# Substitutions in a nanobody against TorR

The surface this nanobody covers on TorR, the bacterial TorCAD operon transcriptional regulatory protein, is a small hydrophobic patch of β-strands bordered by loops rich in polar and charged residues. The structures and all effects on binding come from a prediction model, so they are presumably sensible estimates, but none is a measurement.

Target sequence: MKLTKAEYELLVAFSSHPNVVLSRERILNMLSHRVEAPNDRTIDVLIRRMRSKMEVDPKNPQIFVTVHGEGYMFAGD

Starting nanobody: DVQLQESGGGLVQAGGSLRLSCAASGSTNPVTMMGWWRQAPGKEREFVARINTGGRATLADSVKGRFTISIDSAENTLALQMNRLKPEDTAVYYCFANIGTLYWGQGTQVTVSS

Backbone model:
Amino acid sequence: MKLTKAEYELLVAFSSHPNVVLSRERILNMLSHRVEAPNDRTIDVLIRRMRSKMEVDPKNPQIFVTVHGEGYMFAGD
Amino acid sequence: DVQLQESGGGLVQAGGSLRLSCAASGSTNPVTMMGWWRQAPGKEREFVARINTGGRATLADSVKGRFTISIDSAENTLALQMNRLKPEDTAVYYCFANIGTLYWGQGTQVTVSS
């Protein structure tokens, strides 16, 4: 599996905080020194790309889970 | 309109046991995972346990060996068996369910007296 730098940094951020709800703002802060000019849409795009690469069914994610009204949670083992 | 209904909370002495239940209803999408968060006053929400419909469970280190999680995937009902309870387990326990996005319930209070 090939990951861009941005995708790799997202994976590191999430896997370091498993089962924790991370807001988009918190994720942006985690990435701000490691990825060029991240913005609000960067997180959603990166999540979609990670789902495409790592989820069995990206339309029914079980690893990169959307938490309604709050952000995302990493549920990988 | 997903509805999550927790039950089974209450007051128990330290060393005692409680069994929490959660029923998920109203979803047109399959439930793929359910679990529990808890929140004590003045503290951040804490992960307790989750289980997928295949029966694979993940528990927080603080509850391993004391708590057991189970799911009836045909009925989308979740149970948390809590044994050897400590005052530190006192919190509101929230059920959550993943149906493509993750939702949570209103919570049930668990109070463990010393």

Numbering is sequential along each chain, not an antibody scheme. Initially, binder Leu102 in CDR3 pairs its backbone with target Thr66 and His68, while binder Arg50 in CDR2 engages target Asn19, Ala75 and Asp77. The framework also takes part, reaching target Asn19, Val21, Val67 and Glu70.

## Trial 1: L102W/Y103M

L102W/Y103M is predicted to bind far more weakly than the starting design. Binder Leu102 normally rests against target Val65 and Val67, and binder Tyr103 against target His68. The variant has no reliable docking arrangement. Tryptophan may be too bulky beside the paired backbones, but its effect cannot be separated from losing the tyrosine ring.

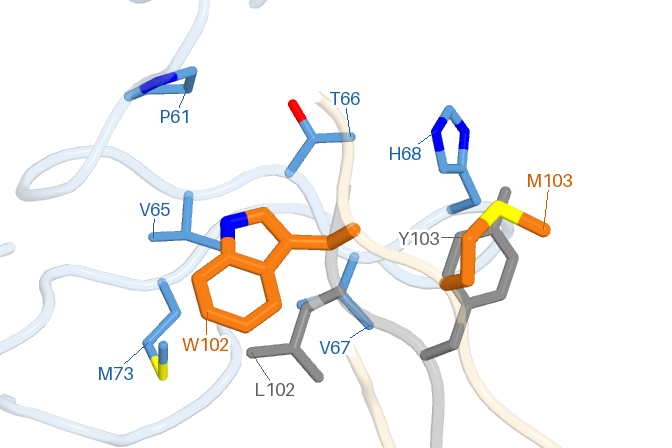
L102W/Y103M near target Val65, Val67 and His68, with old side chains gray, new ones orange and target residues blue. Throughout, dashed lines are the polar contacts of just the one model drawn; the text counts only contacts that most of the models share.

## Trial 2: T58I/Y103W

Predicted affinity increases with T58I/Y103W. Binder position 58 stays peripheral, with isoleucine only grazing target Asp77. Binder Trp103 keeps the contact with target His68, perhaps benefiting from a broader ring. Elsewhere, binder Glu44 gains a salt bridge to target Arg26, and binder Leu102 reaches target Met73. Both substitutions carry forward in the best design so far.

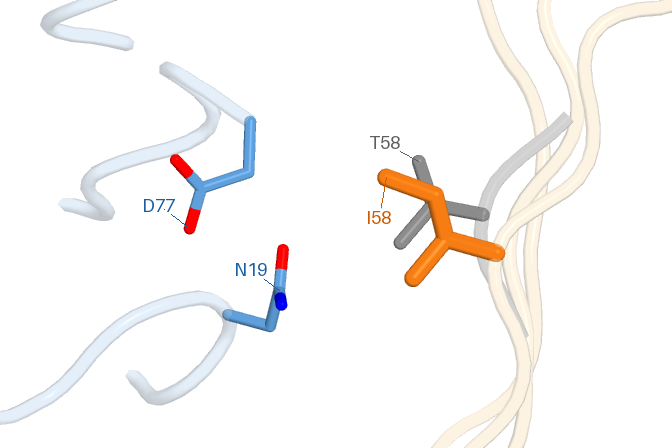
T58I beside target Asn19 and Asp77.

## Trial 3: R50K/G100L/L102D

R50K/G100L/L102D is expected to reduce affinity sharply, and is dropped. No dependable complex emerges. Lysine may not reproduce binder Arg50's hydrogen bonds to target Asn19 and the Ala75 backbone. Aspartate would put charge against target Val65, Val67 and Met73, while leucine adds bulk where binder Gly100 skims target Asn60 and Pro61.

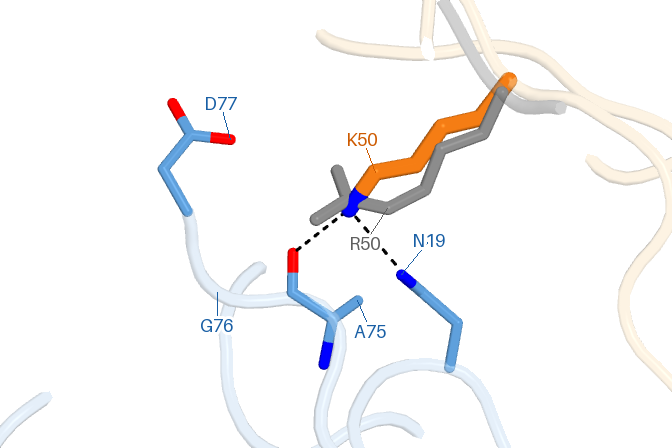
R50K with target Asn19, Ala75, Gly76 and Asp77.

## Trial 4: T32F/N98F

T32F/N98F is predicted to destabilize the complex greatly. In the best design so far, binder Thr32 hydrogen-bonds to target Gln62, and binder Asn98 to the backbone of target Pro61. Phenylalanine side chains can make neither bond, which may explain why the variant cannot be placed reliably. Neither substitution is kept.

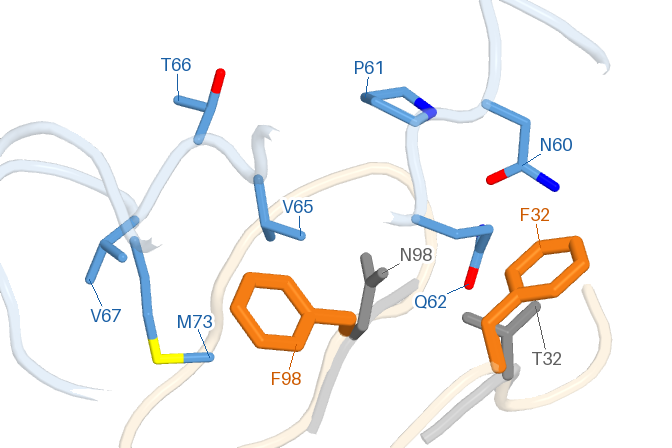
T32F/N98F overlaid on the earlier pose, near target Pro61, Gln62 and Val65.

## Trial 5: R50S/I58H/N98L

With R50S/I58H/N98L, predicted affinity decreases steeply, so the set is discarded. The binding geometry is uncertain. Serine is probably too short to span target Asn19 and Ala75, and leucine cannot hydrogen-bond to target Pro61. Histidine replaces a residue with only a glancing contact at target Asp77.

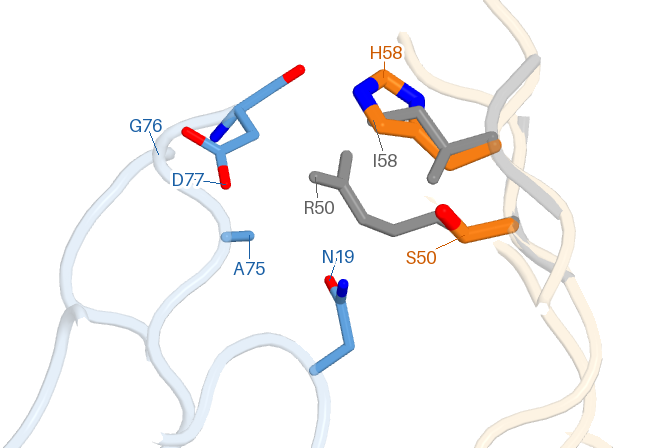
R50S/I58H superimposed on the earlier pose, beside target Asn19, Ala75 and Asp77.

## Trial 6: T32V/R50Q/L102M

T32V/R50Q/L102M is predicted to impair binding severely and is not retained. Valine removes the hydroxyl facing target Gln62, glutamine shortens and neutralizes the side chain serving target Asn19 and Ala75, and methionine brings more flexibility to the hydrophobic patch. Without a trustworthy pose, any of these could be responsible.

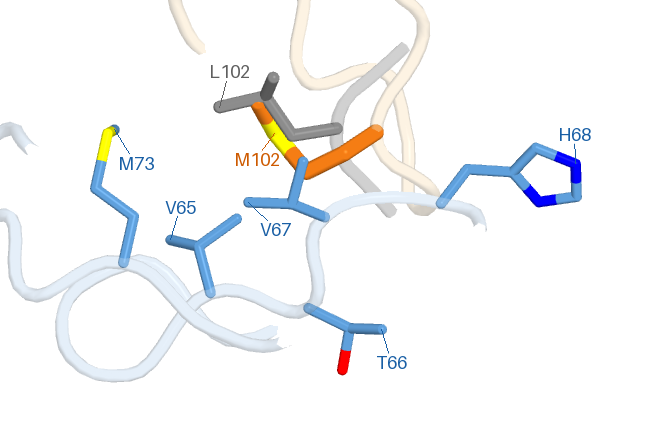
L102M laid onto the earlier pose, with target Val65, Val67 and Met73.

## Trial 7: M33F/F96L

M33F/F96L is predicted to bind more weakly than the best design so far, which stands. Both original residues only brush target Met73. Binder Phe33 now meets target Ala75, whereas binder Leu96 has no steady partner. Binder Trp37 shifts from target Val21 to Asn19, and binder Thr32 loses its hydrogen bond to target Gln62. These mixed changes do not clearly explain the decline.

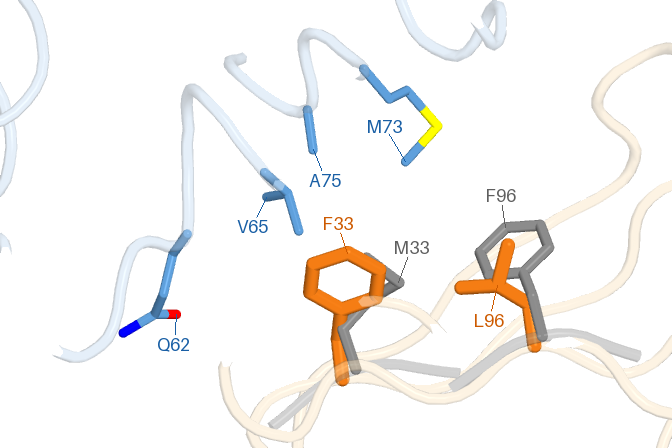
M33F/F96L near target Gln62, Val65, Met73 and Ala75.

## Trial 8: R50Y/N98V

A large decrease in predicted affinity follows R50Y/N98V, and the pair is dropped. No convincing pose is found. Rigid tyrosine probably cannot copy arginine's bonds to target Asn19 and Ala75, and valine has no side-chain donor for the backbone of target Pro61.

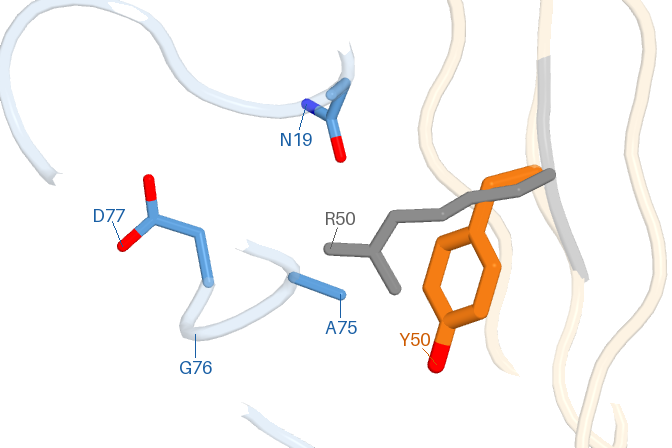
R50Y overlaid on the earlier pose, near target Asn19, Ala75 and Asp77.

## Trial 9: T32I/N98T/W103R

T32I/N98T/W103R is expected to reduce affinity greatly and is set aside. It replaces the binder's hydrogen-bonding partners for target Gln62 and Pro61, along with the ring against target His68. The variant's placement is unresolved, so the cost of each change is unknown.

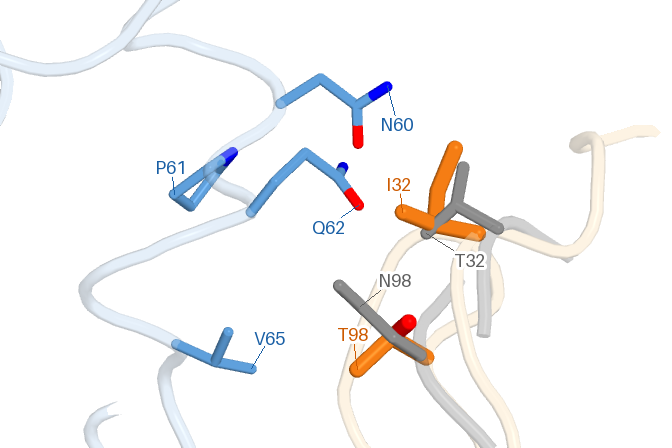
T32I/N98T placed on the earlier pose, beside target Asn60, Pro61 and Gln62.

## Trial 10: M33F/L102A

M33F/L102A is predicted to bind more tightly and becomes the best design so far. Binder Ala102 preserves the backbone pairing and the contact with target Val67, but gives up target Val65 and Met73. Binder Phe33 now covers target Val65 and Ala75, and binder Phe96 settles against target Val67 and Met73. The hydrogen bond to target Gln62 and salt bridge to target Glu70 are lost.

M33F also appears in trial 7, so context seems to matter: the smaller alanine may let the rings reach the patch.

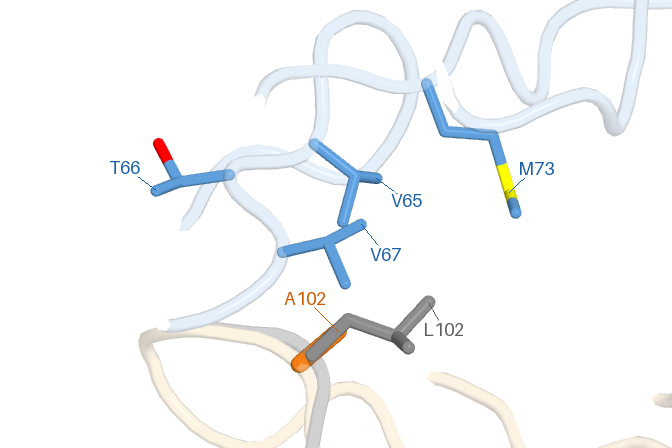
L102A with target Val65, Thr66, Val67 and Met73.

## Trial 11: R50N/A102V

R50N/A102V is predicted to destabilize the complex substantially and is not kept. No reliable structure results. Asparagine probably lacks the reach of binder Arg50, which here bonds to target Asn19 and the backbones of Ala75 and Gly76. Branched valine might also disturb the pairing with target Thr66 and His68.

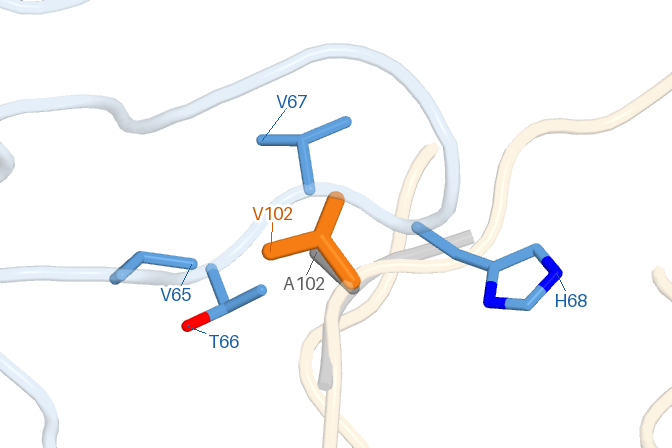
A102V superimposed on the earlier pose, along target Val65 through His68.

## Trial 12: R56A/N98T

Predicted affinity decreases sharply with R56A/N98T, leaving the best design so far unchanged. Alanine removes binder Arg56's salt bridge to target Asp77. Threonine loses the hydrogen bond to target Pro61 and only grazes target Val65. Both losses plausibly contribute, and merely being polar seems insufficient at binder position 98.

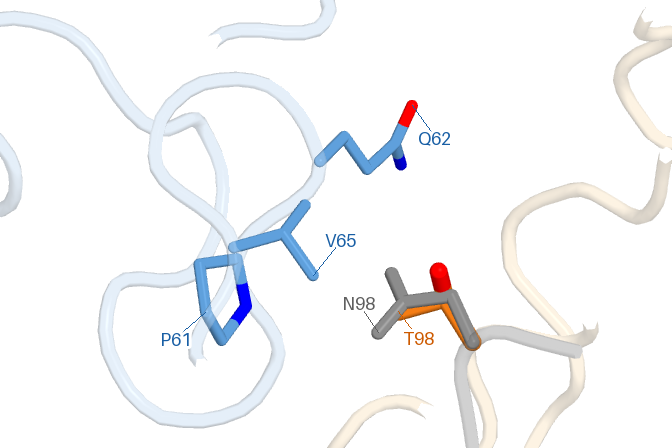
N98T beside target Pro61, Gln62 and Val65.

## Trial 13: F96H/N98Q

F96H/N98Q is predicted to bind much more weakly and is discarded. Histidine puts a more polar ring where binder Phe96 meets target Val67 and Met73. Glutamine keeps the amide, but its extra methylene may misalign the bond to target Pro61. The pose is too uncertain to check either idea.

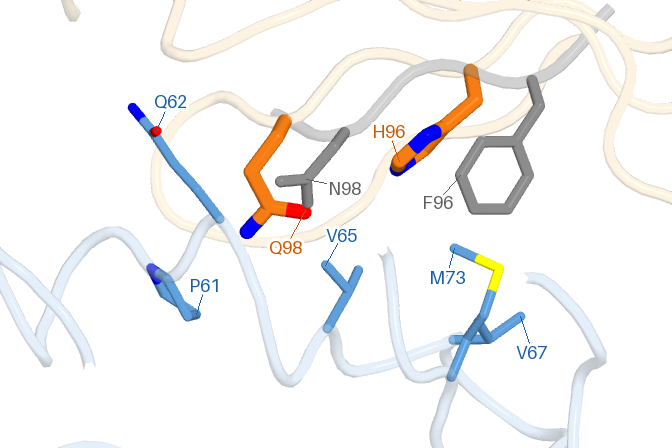
F96H/N98Q near target Pro61, Val67 and Met73.

## Trial 14: F96W/W103N

F96W/W103N is expected to reduce affinity considerably, so neither change carries forward. Binder Trp96 still contacts target Val67 and Met73, but binder Asn103 hardly reaches target His68. Target Thr66 loses its contact with binder Thr101 and its backbone bond to binder Ala102. This apparent loosening of CDR3 may outweigh a restored salt bridge between binder Arg45 and target Glu70.

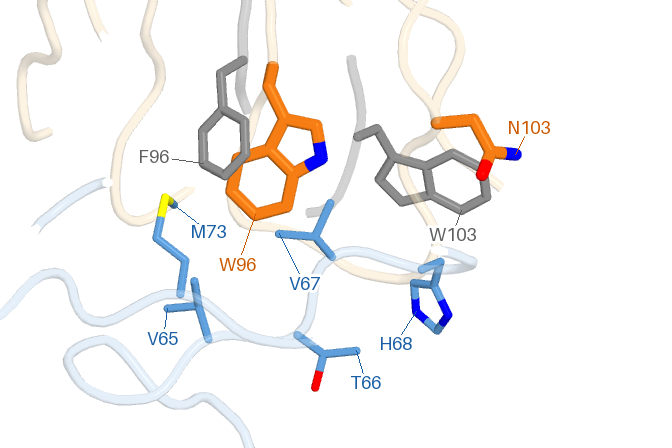
F96W/W103N with target Thr66, Val67, His68 and Met73.

## Trial 15: T32I/F96L/W103F

T32I/F96L/W103F is predicted to improve binding, and all three substitutions join the best design so far. Binder Ile32 lies against target Asn60 as well as Gln62, and binder Phe103 keeps a ring on target His68, now joined by binder Thr101. Binder Leu96 withdraws from the target, while binder Phe33 takes over the contact with target Met73.

No single substitution can be credited. T32I and F96L both occur in earlier rejected sets, showing that a poor combination does not rule out its members.

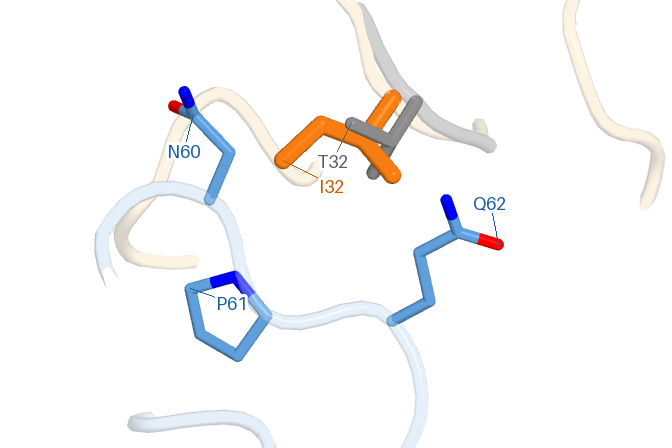
T32I beside target Asn60, Pro61 and Gln62.

## Trial 16: A102S/F103Y

With A102S/F103Y, predicted affinity decreases, and the pair is dropped. Serine adds a hydrogen bond to the backbone of target Thr66, and tyrosine stays against target His68. However, binder Phe33 loses target Met73 and Ala75, and binder Ile32 loses target Asn60. The added bond apparently does not repay the lost packing.

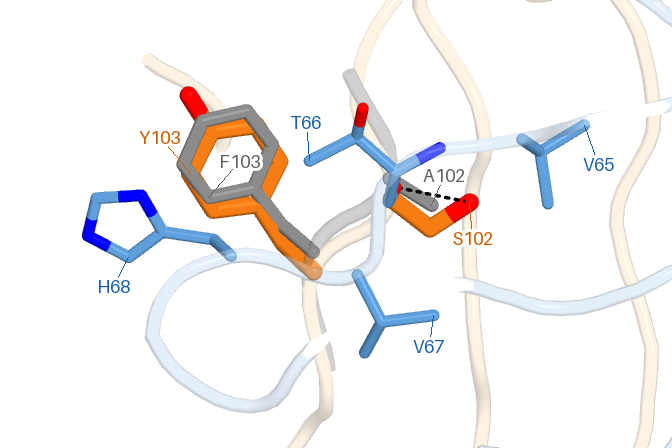
A102S/F103Y along target Val65 through His68.

## Trial 17: R50V/N98I/G100A

R50V/N98I/G100A is predicted to impair binding heavily and is rejected. No credible pose remains. Valine and isoleucine cannot supply the polar links to target Asn19, Ala75, Asp77 and Pro61. Alanine might also crowd the spot where binder Gly100 passes target Lys59 through Pro61.

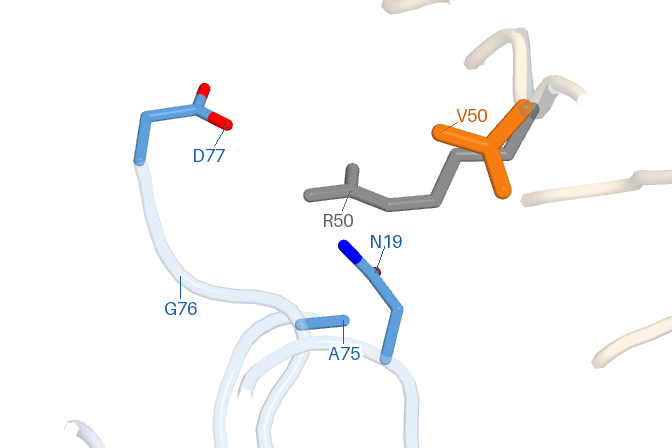
R50V laid onto the earlier pose, near target Asn19, Ala75 and Asp77.

## Trial 18: F33L/R56Y/N98S

F33L/R56Y/N98S is expected to reduce affinity and is not adopted. None of the new side chains holds a steady contact: leucine gives up target Val65, Met73 and Ala75, tyrosine the salt bridge to target Asp77, and serine the bond to target Pro61. New contacts, including binder Met34 with target Val65 and binder Asn52 with target Asp77, may soften the loss.

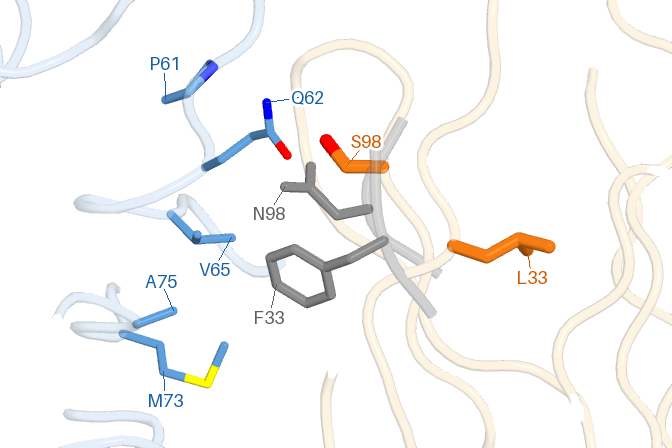
F33L/N98S with target Pro61, Val65, Met73 and Ala75.

## Trial 19: R50Y/N98W

R50Y/N98W is predicted to bind far more weakly, and the best design so far stands. The variant cannot be docked with confidence. Bulky rings probably fit poorly where binder Arg50 and Asn98 make directional hydrogen bonds, and tyrosine also removes the charge facing target Asp77.

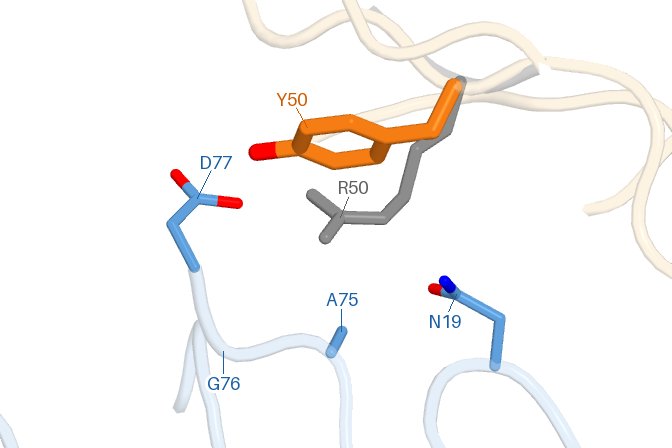
R50Y overlaid on the earlier pose, beside target Asn19, Ala75 and Asp77.

## The final design

The overall best comes from trial 15. It carries T32I/M33F/T58I/F96L/L102A/Y103F, has a confidently modelled interface, and is predicted to bind far more tightly than the start.

Final sequence: DVQLQESGGGLVQAGGSLRLSCAASGSTNPVIFMGWWRQAPGKEREFVARINTGGRAILADSVKGRFTISIDSAENTLALQMNRLKPEDTAVYYCLANIGTAFWGQGTQVTVSS

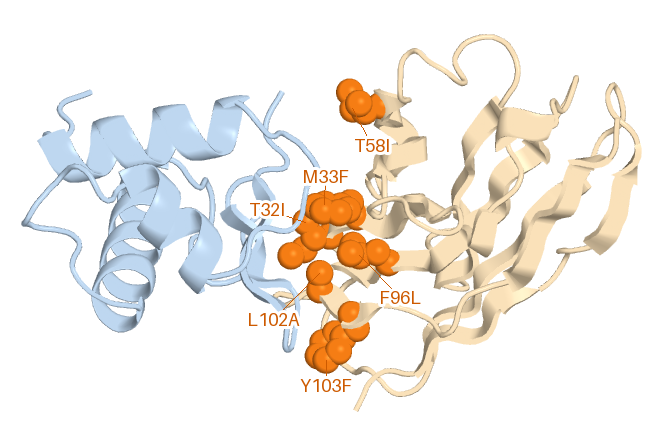
The final complex, with the target pale blue, the binder pale orange and side chains that differ from the start as orange spheres.

## What this target wants from a binder

At the center, the predictions favor CDR3 backbone pairing with target Thr66 and His68, flanked by nonpolar packing. A small alanine at binder position 102 works alongside binder Phe33, which covers target Val65, Met73 and Ala75. An aromatic ring at binder position 103 suits target His68, and binder Ile32 fits against target Asn60 and Gln62.

At the rim, they favor specific polar partners: binder Arg50 for target Asn19, Ala75 and Asp77, binder Arg56 for target Asp77, and binder Asn98 for the backbone of target Pro61. The nanobody's framework residues Trp37, Glu44, Phe47 and Trp104 complete the interface.

The predictions argue against replacing binder Arg50 or Asn98. Every variant that does so loses predicted affinity, although always alongside other substitutions. With the same caveat, they disfavor very bulky or polar side chains at binder position 102, nonaromatic ones at 103, and trading hydrophobic coverage for an extra hydrogen bond.